# Reshaping an antibody along a strand of its target

A phenylalanine on one strand of the target draws side chains from two antibody loops around its ring. The target is a polymer-forming cytoskeletal protein from Verrucomicrobiota, and the binder is an antibody Fv. All structures here are computed models, and all binding outcomes are predictions drawn from them rather than measurements.

Target sequence: MKSAEKMCLMPGCELRGEIFAKEDGWVGGRFFGTMVVSGRLVLSRSAEVQGILVAGSMDVELGARVQGMCFIGPQGITEWKRYRETRSSE

Starting design: VH: QVQLVQSGAEVKKPGASVKVSCKASGYDFNSSLIHWVRQAPGQGLEWMGTIVPSFRYTNYAQKFQGRVSMTRDTSTSTVYMELSSLRYEDTAVYYCARHKVDEIGDILINTFSSDVYWGQGTLVTVSS VL: QSVLTQPASVSGSPGQSITISCTGTSSEVGNLNYVSWYQQHPGKAPKLMIYEVSKRPSGVSSRFSGSKSGNTASLTISGLQAEDEADYYCFSYTIDGDYVFGGGTKLTVL

Structure prediction before any mutation:
């Protein structure tokens, strides 16, 4: 049996930095920075996120707070890179 | 012992490309985040971009978009920075800097810790 | 890409305290606690002196301290010594996912 490792940021926890997850992720705590999740990202009601979220798909429960930009879908990483390439070139 | 060894100095003509290597030893290449930083003579430090080798993630400074490419070779624990369409103002010392990231299963976490090591630098001179 | 603002130079005499400032926007400094400070002697790679605004790596003298107020981070060197003569750079992670250095400050010890 293959157990997929998933990122879990529990309520009451805070992380500042960059997270790179190859599978799924779940957020119940506070996050500042860049989070790249290849799979499904769940933001629970207690989640507070500021920065950049990149994910294959995202579920947001009522009460979650997100400030920043989200790049969601099968092409999320590609869309994030494209945004960065063009945003200052005007 | 942790060590980053960069390739030797290079002299290039305007319009050419240069590829600088940075070989890591003494720690787990897959738990690494590597910045490329340059410094022109008499000038300050300039961030060029970042590569996370085990995640196939690159993040380039806007100034270098379209001219820079960062790659890795896992079998030799080496990262590369290639800069194309060289100009006189690209004359600089190019550094790699390795930041340890935390690895939990398939998850990499960079918390901007104090565990950072720098290569010795590679002088690239652009002259005709 | 923006550049954090530092004074071009500062000077002090042995034994004095000096402070080097690093000013950015709220998205570069004020809202984030990622500011680091690097010391660089001529011909050498940079050395990390302060991380997370005010933390010192193991082996860095307690004469070096960091702080932040509003959009300005500060590096303070007390008990100034001749070997402190170097270039100093602040470095930060921005809300847009970029990393940015300050313009650098040359510290002269008289």
């Amino acid at each position: 049996m293959k157990s997929a490792e998933k990122m879990c940021l529990m309520p009451g926890c805070e992380l500042r930095g960059e997270i790179f997850a190859k599978e799924d992720g779940w957020v119940g705590g506070r996050f500042f920075g860049t989070m790249v999740v290849s799979g499904r990202l769940v933001l629970s009601r207690s989640a507070e996120v500021q920065g950049i979220l990149v994910a294959g798909s995202m579920d947001v429960e009522l009460g979650a707070r997100v400030q920043g930009m989200c790049f969601i879908g099968p092409q999320g990483i590609t869309e994030w890179k494209r945004y960065r390439e063009t945003r200052s070139s005007e | 012992q942790v060590q980053l060894v960069q390739s030797g100095a290079e002299v290039k003509k305007p319009g050419a490309s240069v590829k600088v290597s940075c070989k890591a030893s003494g720690y787990d290449f897959n738990s690494s985040l590597i910045h490329w930083v340059r410094q022109a003579p008499g000038q300050g430090l300039e961030w060029m971009g970042t590569i996370v080798p085990s995640f196939r993630y690159t993040n380039y400074a806007q100034k270098f978009q379209g001219r820079v490419s960062m790659t890795r070779d896992t079998s030799t624990s080496t990262v590369y920075m290639e800069l194309s369409s060289l100009r006189y103002e690209d004359t600089a010392v190019y550094y790699c800097a390795r930041h340890k990231v935390d690895e939990i299963g398939d998850i990499l976490i960079n918390t901007f810790s104090s565990d950072v090591y720098w290569g010795q630098g590679t002088l690239v001179t652009v002259s005709s | 890409q923006s550049v954090l603002t530092q004074p071009a130079s500062v000077s002090g005499s042995p034994g004095q305290s000096i402070t080097i400032s690093c000013t950015g926007t709220s998205s570069e400094v004020g809202n984030l606690n990622y500011v680091s400070w690097y010391q660089q002697h001529p011909g050498k790679a940079p050395k990390l002196m302060i991380y997370e605004v005010s933390k010192r790596p193991s082996g860095v003298s307690s004469r070096f301290s960091g702080s932040k107020s509003g959009n300005t981070a500060s590096l303070t060197i007390s008990g100034l010594q001749a070997e402190d003569e170097a270039d100093y750079y602040c470095f930060s992670y921005t809300i847009d996912g970029d990393y940015v250095f300050g313009g650098g400050t040359k510290l002269t010890v008289l």

Antibody residues are labelled heavy or light and numbered sequentially along each chain. The phenylalanine is target F20, which meets heavy V52, F55 and Y57 in CDR-H2 and heavy L108 in CDR-H3. CDR-H3 also pairs backbone to backbone with target E18, F20 and K22, while CDR-L3 reaches target R84 and R87. Each variant is made from the incumbent, the best design so far, and compared with it.

## 1. Heavy I107P

Is heavy I107P an upgrade?

Prediction: No, a large downgrade. The isoleucine rests against target K6 and M7, and its CDR-H3 neighbours hydrogen-bond to the target backbone. The variant cannot be placed reliably, so its contacts are unknown. Proline restricts the backbone and may distort this paired stretch.

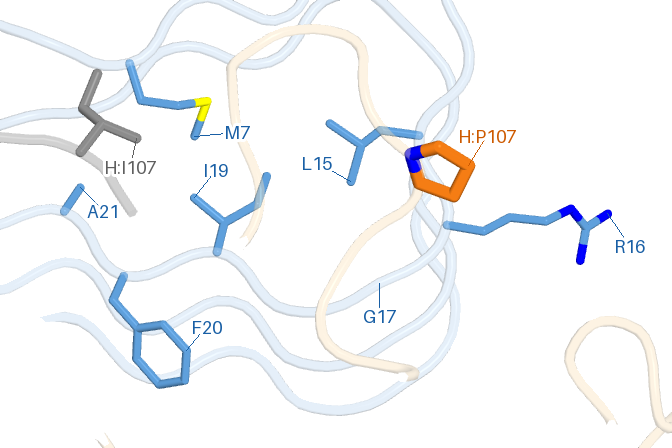
Heavy I107P laid onto the incumbent's pose, with the old side chain gray, the new one orange, and target residues including M7, F20 and A21 blue. Here and below, any dashes link polar atoms that lie close in one sampled model; the discussion ignores those that don't recur across predictions.

## 2. Heavy F55L

True or false: the heavy F55L variant binds less tightly than the incumbent.

Prediction: True, it is expected to bind far less tightly. This CDR-H2 ring lies against target F20, A21, K22 and V36. With leucine, no dependable arrangement emerges. Leucine is also hydrophobic, so the patch probably depends on the size and flat shape of phenylalanine.

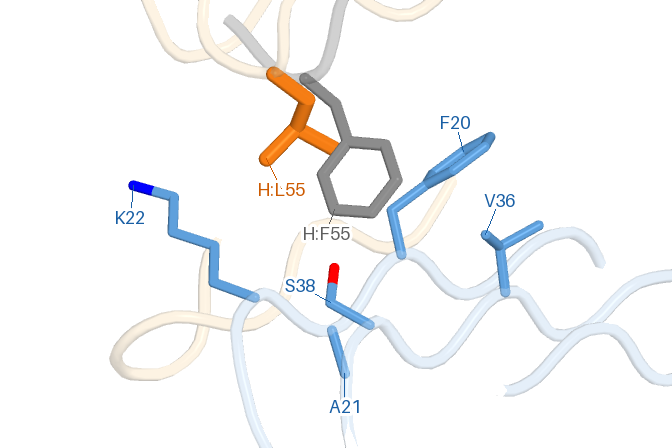
Heavy F55L beside target F20, A21, K22 and V36.

## 3. Heavy F55L, heavy N59R and light Y93I

What's the binding outcome of combining heavy F55L, heavy N59R and light Y93I?

Prediction: A large reduction. Along with the heavy F55 ring, this variant replaces two hydrogen-bonding side chains: heavy N59, which meets target R84, and light Y93, which meets target T34. Its pose is uncertain. The new arginine might repel target R84, but heavy F55L alone already fares badly, so the other effects cannot be separated.

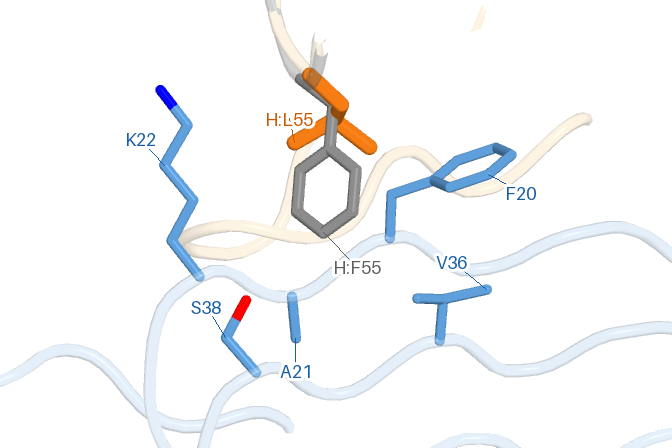
Heavy F55L laid onto the incumbent's pose, near target F20, K22 and V36.

## 4. Light Y34F

Real talk, is light Y34F bad news for binding?

Prediction: No, good news: modelled binding rises. In CDR-L1, the tyrosine leans on target R16 and hydrogen-bonds to the backbone of target F32. Phenylalanine gives up that bond, stays against target R16 and adds contact with target G17. Without its hydroxyl, the ring may settle closer to the strand. This variant becomes the incumbent.

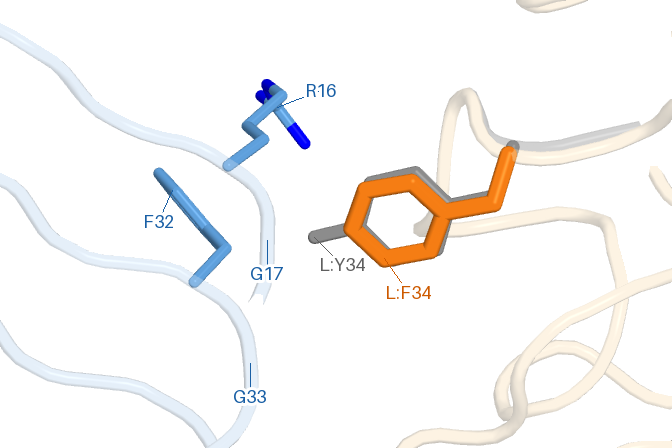
Light Y34F with target R16, G17, F32 and G33.

## 5. Heavy I107T

Would heavy I107T make the binder better?

Prediction: Probably, yes. The incumbent's isoleucine touches target M7, whereas threonine touches both M7 and A21. Elsewhere, heavy Q62 gains a hydrogen bond to the backbone of target E85, and light L32 meets target F32. Threonine keeps the beta branching that suits an extended backbone, and its smaller size may fit better here. The substitution is carried forward.

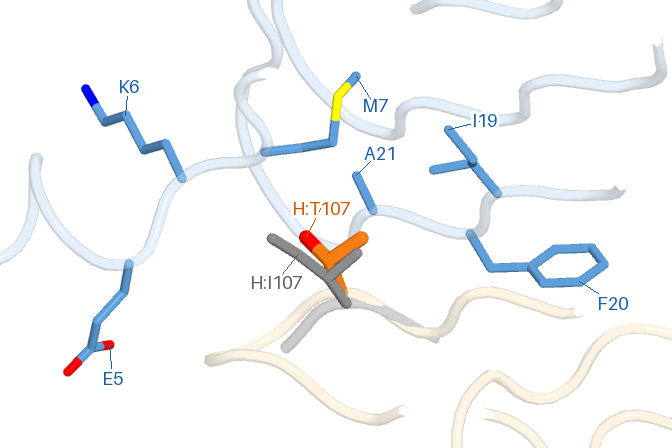
Heavy I107T among target K6, M7, I19 and A21.

## 6. Heavy Y57M, heavy F112H and light D98Q

Is the combination of heavy Y57M, heavy F112H and light D98Q an upgrade?

Prediction: No, a steep downgrade. In the incumbent, heavy Y57 contacts target F20, heavy F112 covers target G17 and E18, and light D98 forms salt bridges with target R84 and R87. The variant has no trustworthy pose. Altered ring packing or the lost negative charge could each be responsible.

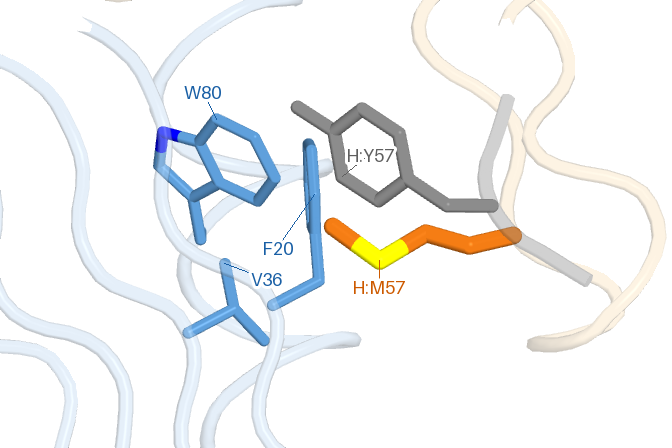
Heavy Y57M near target F20, V36 and W80.

## 7. Light Y93L

True or false: the light Y93L variant binds less tightly than the incumbent.

Prediction: True, its computed binding is weaker. This CDR-L3 tyrosine sits against target E18 and hydrogen-bonds to target T34. Leucine keeps the first contact but has no polar group for the second. Heavy F112 also loses touch with target E18, and a new backbone hydrogen bond from light N31 to target R16 apparently fails to compensate.

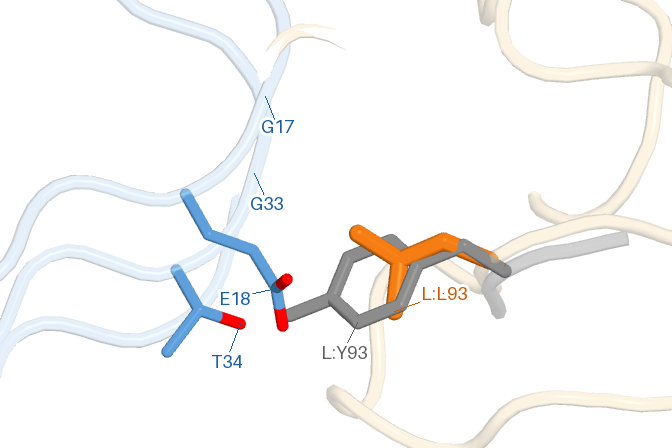
Light Y93L with target G17, E18, G33 and T34.

## 8. Heavy D106E

What's the binding outcome of heavy D106E?

Prediction: A reduction. At this CDR-H3 position, both acids rest against target K22 and pair with its backbone. Aspartate also lies near the like charge of target E23, which the longer glutamate avoids. That would ordinarily help, so the contacts do not explain the result.

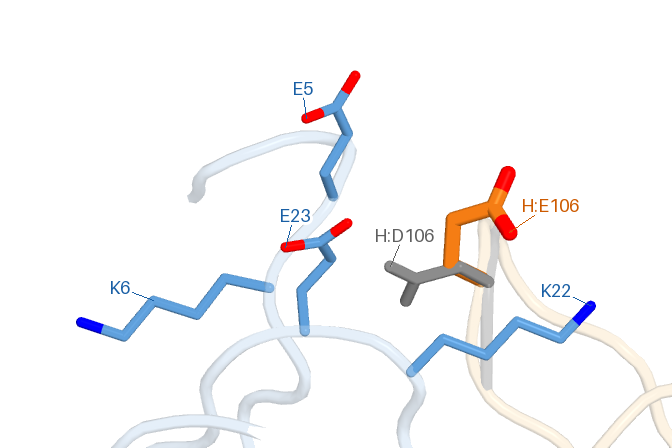
Heavy D106E near target E5, K6, K22 and E23.

## 9. Heavy S54G, heavy S114G and light N33Y

Real talk, are heavy S54G, heavy S114G and light N33Y together bad news for binding?

Prediction: No, good news: binding is expected to rise. Light N33 touches target R16, while the larger tyrosine spans target R16 and F32. Heavy position 54 keeps its backbone hydrogen bond to target K22, and heavy position 114 has no lasting target contact before or after.

Heavy Q62 trades its bond to target E85 for contact with target R87, heavy D106 loses its backbone pairing with target K22, and light L32 leaves target F32. The broader ring may help, as may glycine's flexibility, but no substitution is tested alone. All three enter the incumbent.

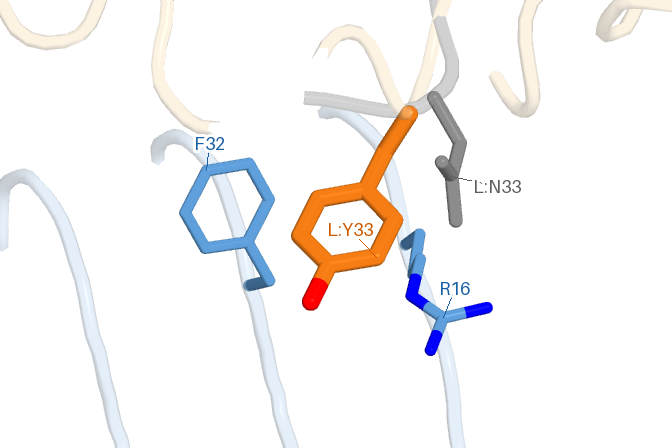
Light N33Y beside target R16 and F32.

## 10. Heavy Y57F

Would heavy Y57F make the binder better?

Prediction: Probably not; it looks unchanged. Either CDR-H2 ring lies against target F20, and phenylalanine also reaches target W80 on the helix. The hydroxyl seems dispensable, yet the added contact brings no clear benefit. The incumbent keeps its tyrosine.

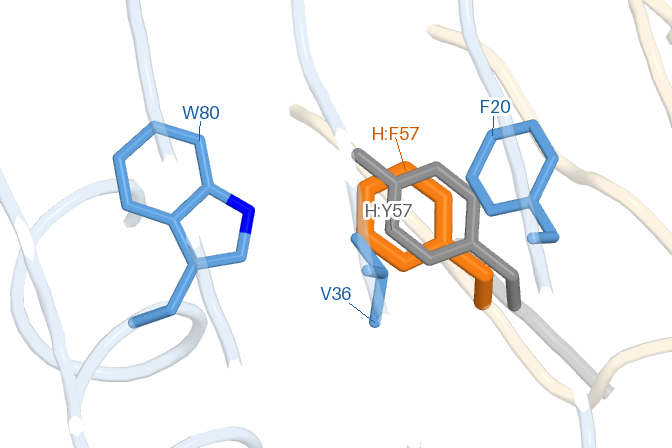
Heavy Y57F with target F20, V36 and W80.

## 11. Light D96S

Is light D96S an upgrade?

Prediction: No, a downgrade. The backbone of this CDR-L3 aspartate hydrogen-bonds to target R84. Serine bonds to target R87 instead, and heavy Y60 loses its own backbone bond to target R84. The negative charge may help hold that arginine where both chains can reach it.

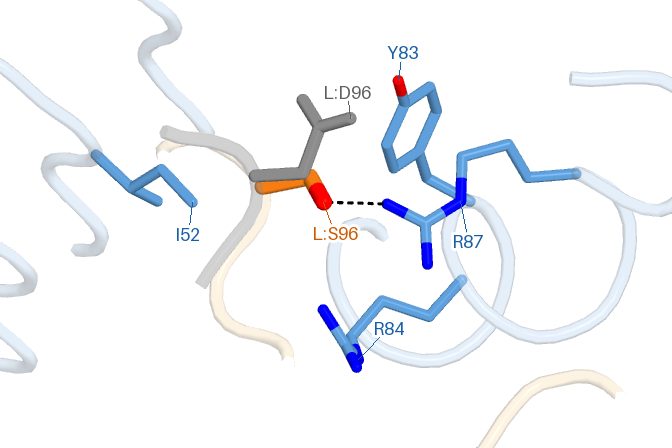
Light D96S near target Y83, R84 and R87.

## 12. Heavy F55Y, heavy Y57N and light D98G

True or false: the variant with heavy F55Y, heavy Y57N and light D98G binds less tightly than the incumbent.

Prediction: True, and the computed drop is large. Around target F20, one ring gains a hydroxyl and another gives way to a small amide. Glycine also removes the carboxylate that pairs with target R84 and R87. The complex is too uncertain to show new contacts, and any of these substitutions could contribute.

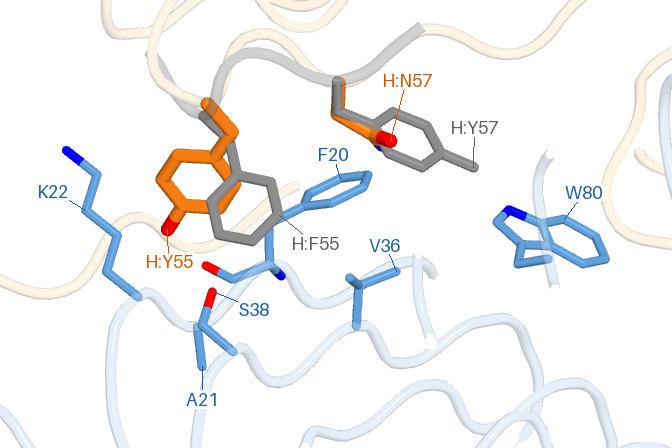
Heavy F55Y and Y57N laid onto the incumbent's pose, with target F20, K22, V36 and W80.

## 13. Heavy F55W, heavy F112Y and light F34L

What's the binding outcome of heavy F55W, heavy F112Y and light F34L together?

Prediction: A sharp reduction. Heavy F55 grows bulkier beside target F20 and V36, heavy F112 gains a hydroxyl near target G17 and E18, and light F34 loses the ring that meets target R16, G17 and F32. No reliable placement results. A poorer shape match is plausible, though it cannot be traced to one position.

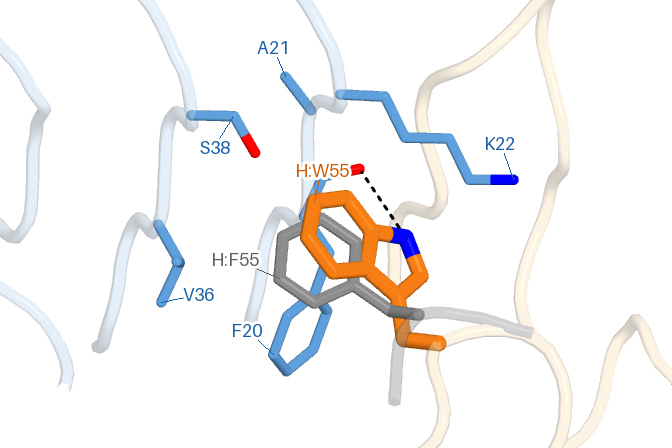
Heavy F55W beside target F20, A21, K22 and V36.

## 14. Heavy T111Q

Real talk, is heavy T111Q bad news for binding?

Prediction: Yes, modelled binding suffers badly. Threonine only grazes target R16, and glutamine only brushes target L15 and R16. Yet the antibody shifts: light Y33 leaves target F32, light Y93 loses its hydrogen bond to target E18, and light D98 loses its salt bridge to target R87. The threonine may support a CDR-H3 shape that positions the light chain.

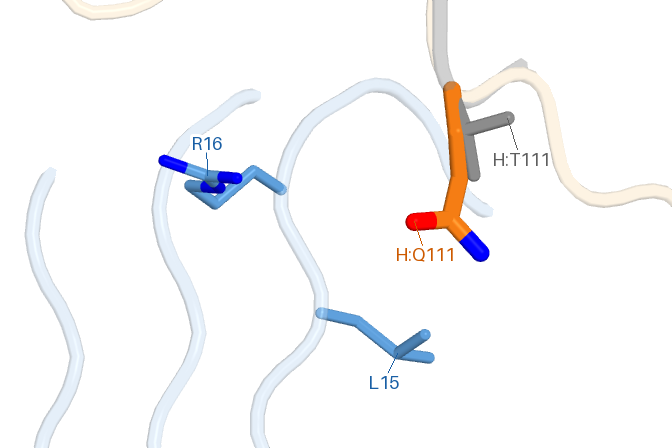
Heavy T111Q with target L15 and R16.

## 15. Light Y93L

Would light Y93L make the present incumbent better?

Prediction: Probably not; it looks far worse. The tyrosine now hydrogen-bonds to both target E18 and T34, whereas leucine makes neither bond and scarcely reaches E18. Light D96 also loses its backbone bond to target R84, although heavy Y57 gains contact with target W80. The penalty exceeds that in variant 7, perhaps because the tyrosine now does more.

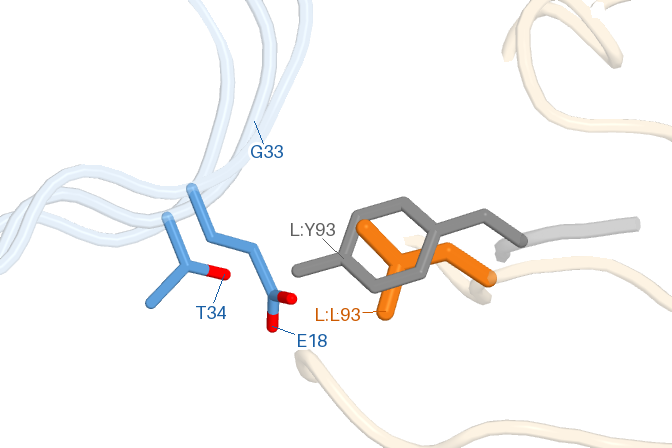
Light Y93L near target E18, G33 and T34.

## 16. Heavy E103L

Is heavy E103L an upgrade?

Prediction: No, a major downgrade. This CDR-H3 glutamate has no persistent contact with the target, and the leucine variant cannot be positioned with confidence. Contacts offer no explanation, though exchanging a charge for a hydrophobic group might alter the loop's shape.

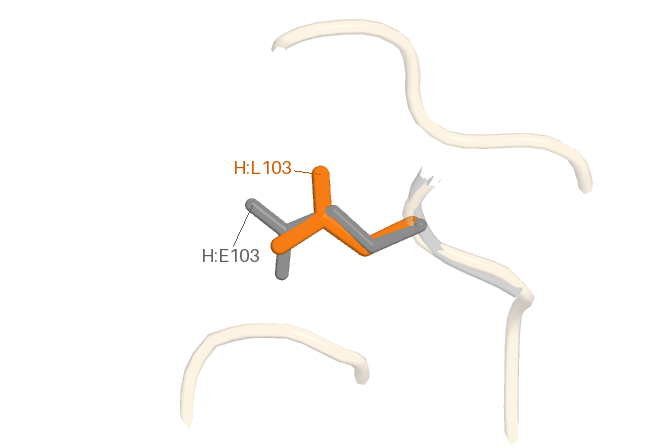
Heavy E103L, with no target residue close enough to be drawn.

## Which design comes out best?

Variant 9 does, carrying heavy S54G, I107T and S114G with light N33Y and Y34F. It is predicted to be far better than the starting design, and its interface is modelled with confidence.

Final design: VH: QVQLVQSGAEVKKPGASVKVSCKASGYDFNSSLIHWVRQAPGQGLEWMGTIVPGFRYTNYAQKFQGRVSMTRDTSTSTVYMELSSLRYEDTAVYYCARHKVDEIGDTLINTFSGDVYWGQGTLVTVSS VL: QSVLTQPASVSGSPGQSITISCTGTSSEVGNLYFVSWYQQHPGKAPKLMIYEVSKRPSGVSSRFSGSKSGNTASLTISGLQAEDEADYYCFSYTIDGDYVFGGGTKLTVL

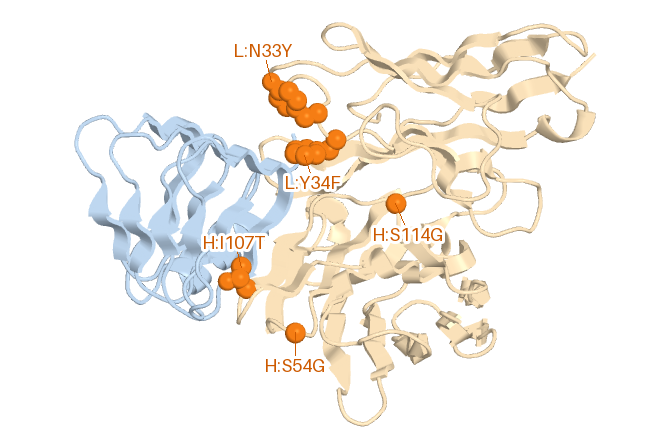
The whole final complex, with the target pale blue, the binder pale orange, and side chains that differ from the start as orange spheres.

## What does this target want from a binder?

The predictions favor a CDR-H3 that runs along the target strand, with heavy L108 and N110 paired to the backbone of target F20 and E18. At heavy 107, they prefer threonine to isoleucine. Around target F20, they favor phenylalanine at heavy 55 and accept either tyrosine or phenylalanine at heavy 57.

On the light chain, they favor phenylalanine at 34 against target R16, G17 and F32. Tyrosine at light 33 fits alongside it, though its support comes only together with glycines at heavy 54 and 114. Light 93 does better as a tyrosine that can hydrogen-bond to target E18 and T34. Aspartates at light 96 and 98 suit target R84 and R87, with only light 96 tested alone.

The predictions argue against proline at heavy 107, leucine at heavy 55 or light 93, glutamate at heavy 106 and serine at light 96. They also favor keeping heavy E103 and T111, where substitutions are costly despite little or no direct contact with the target.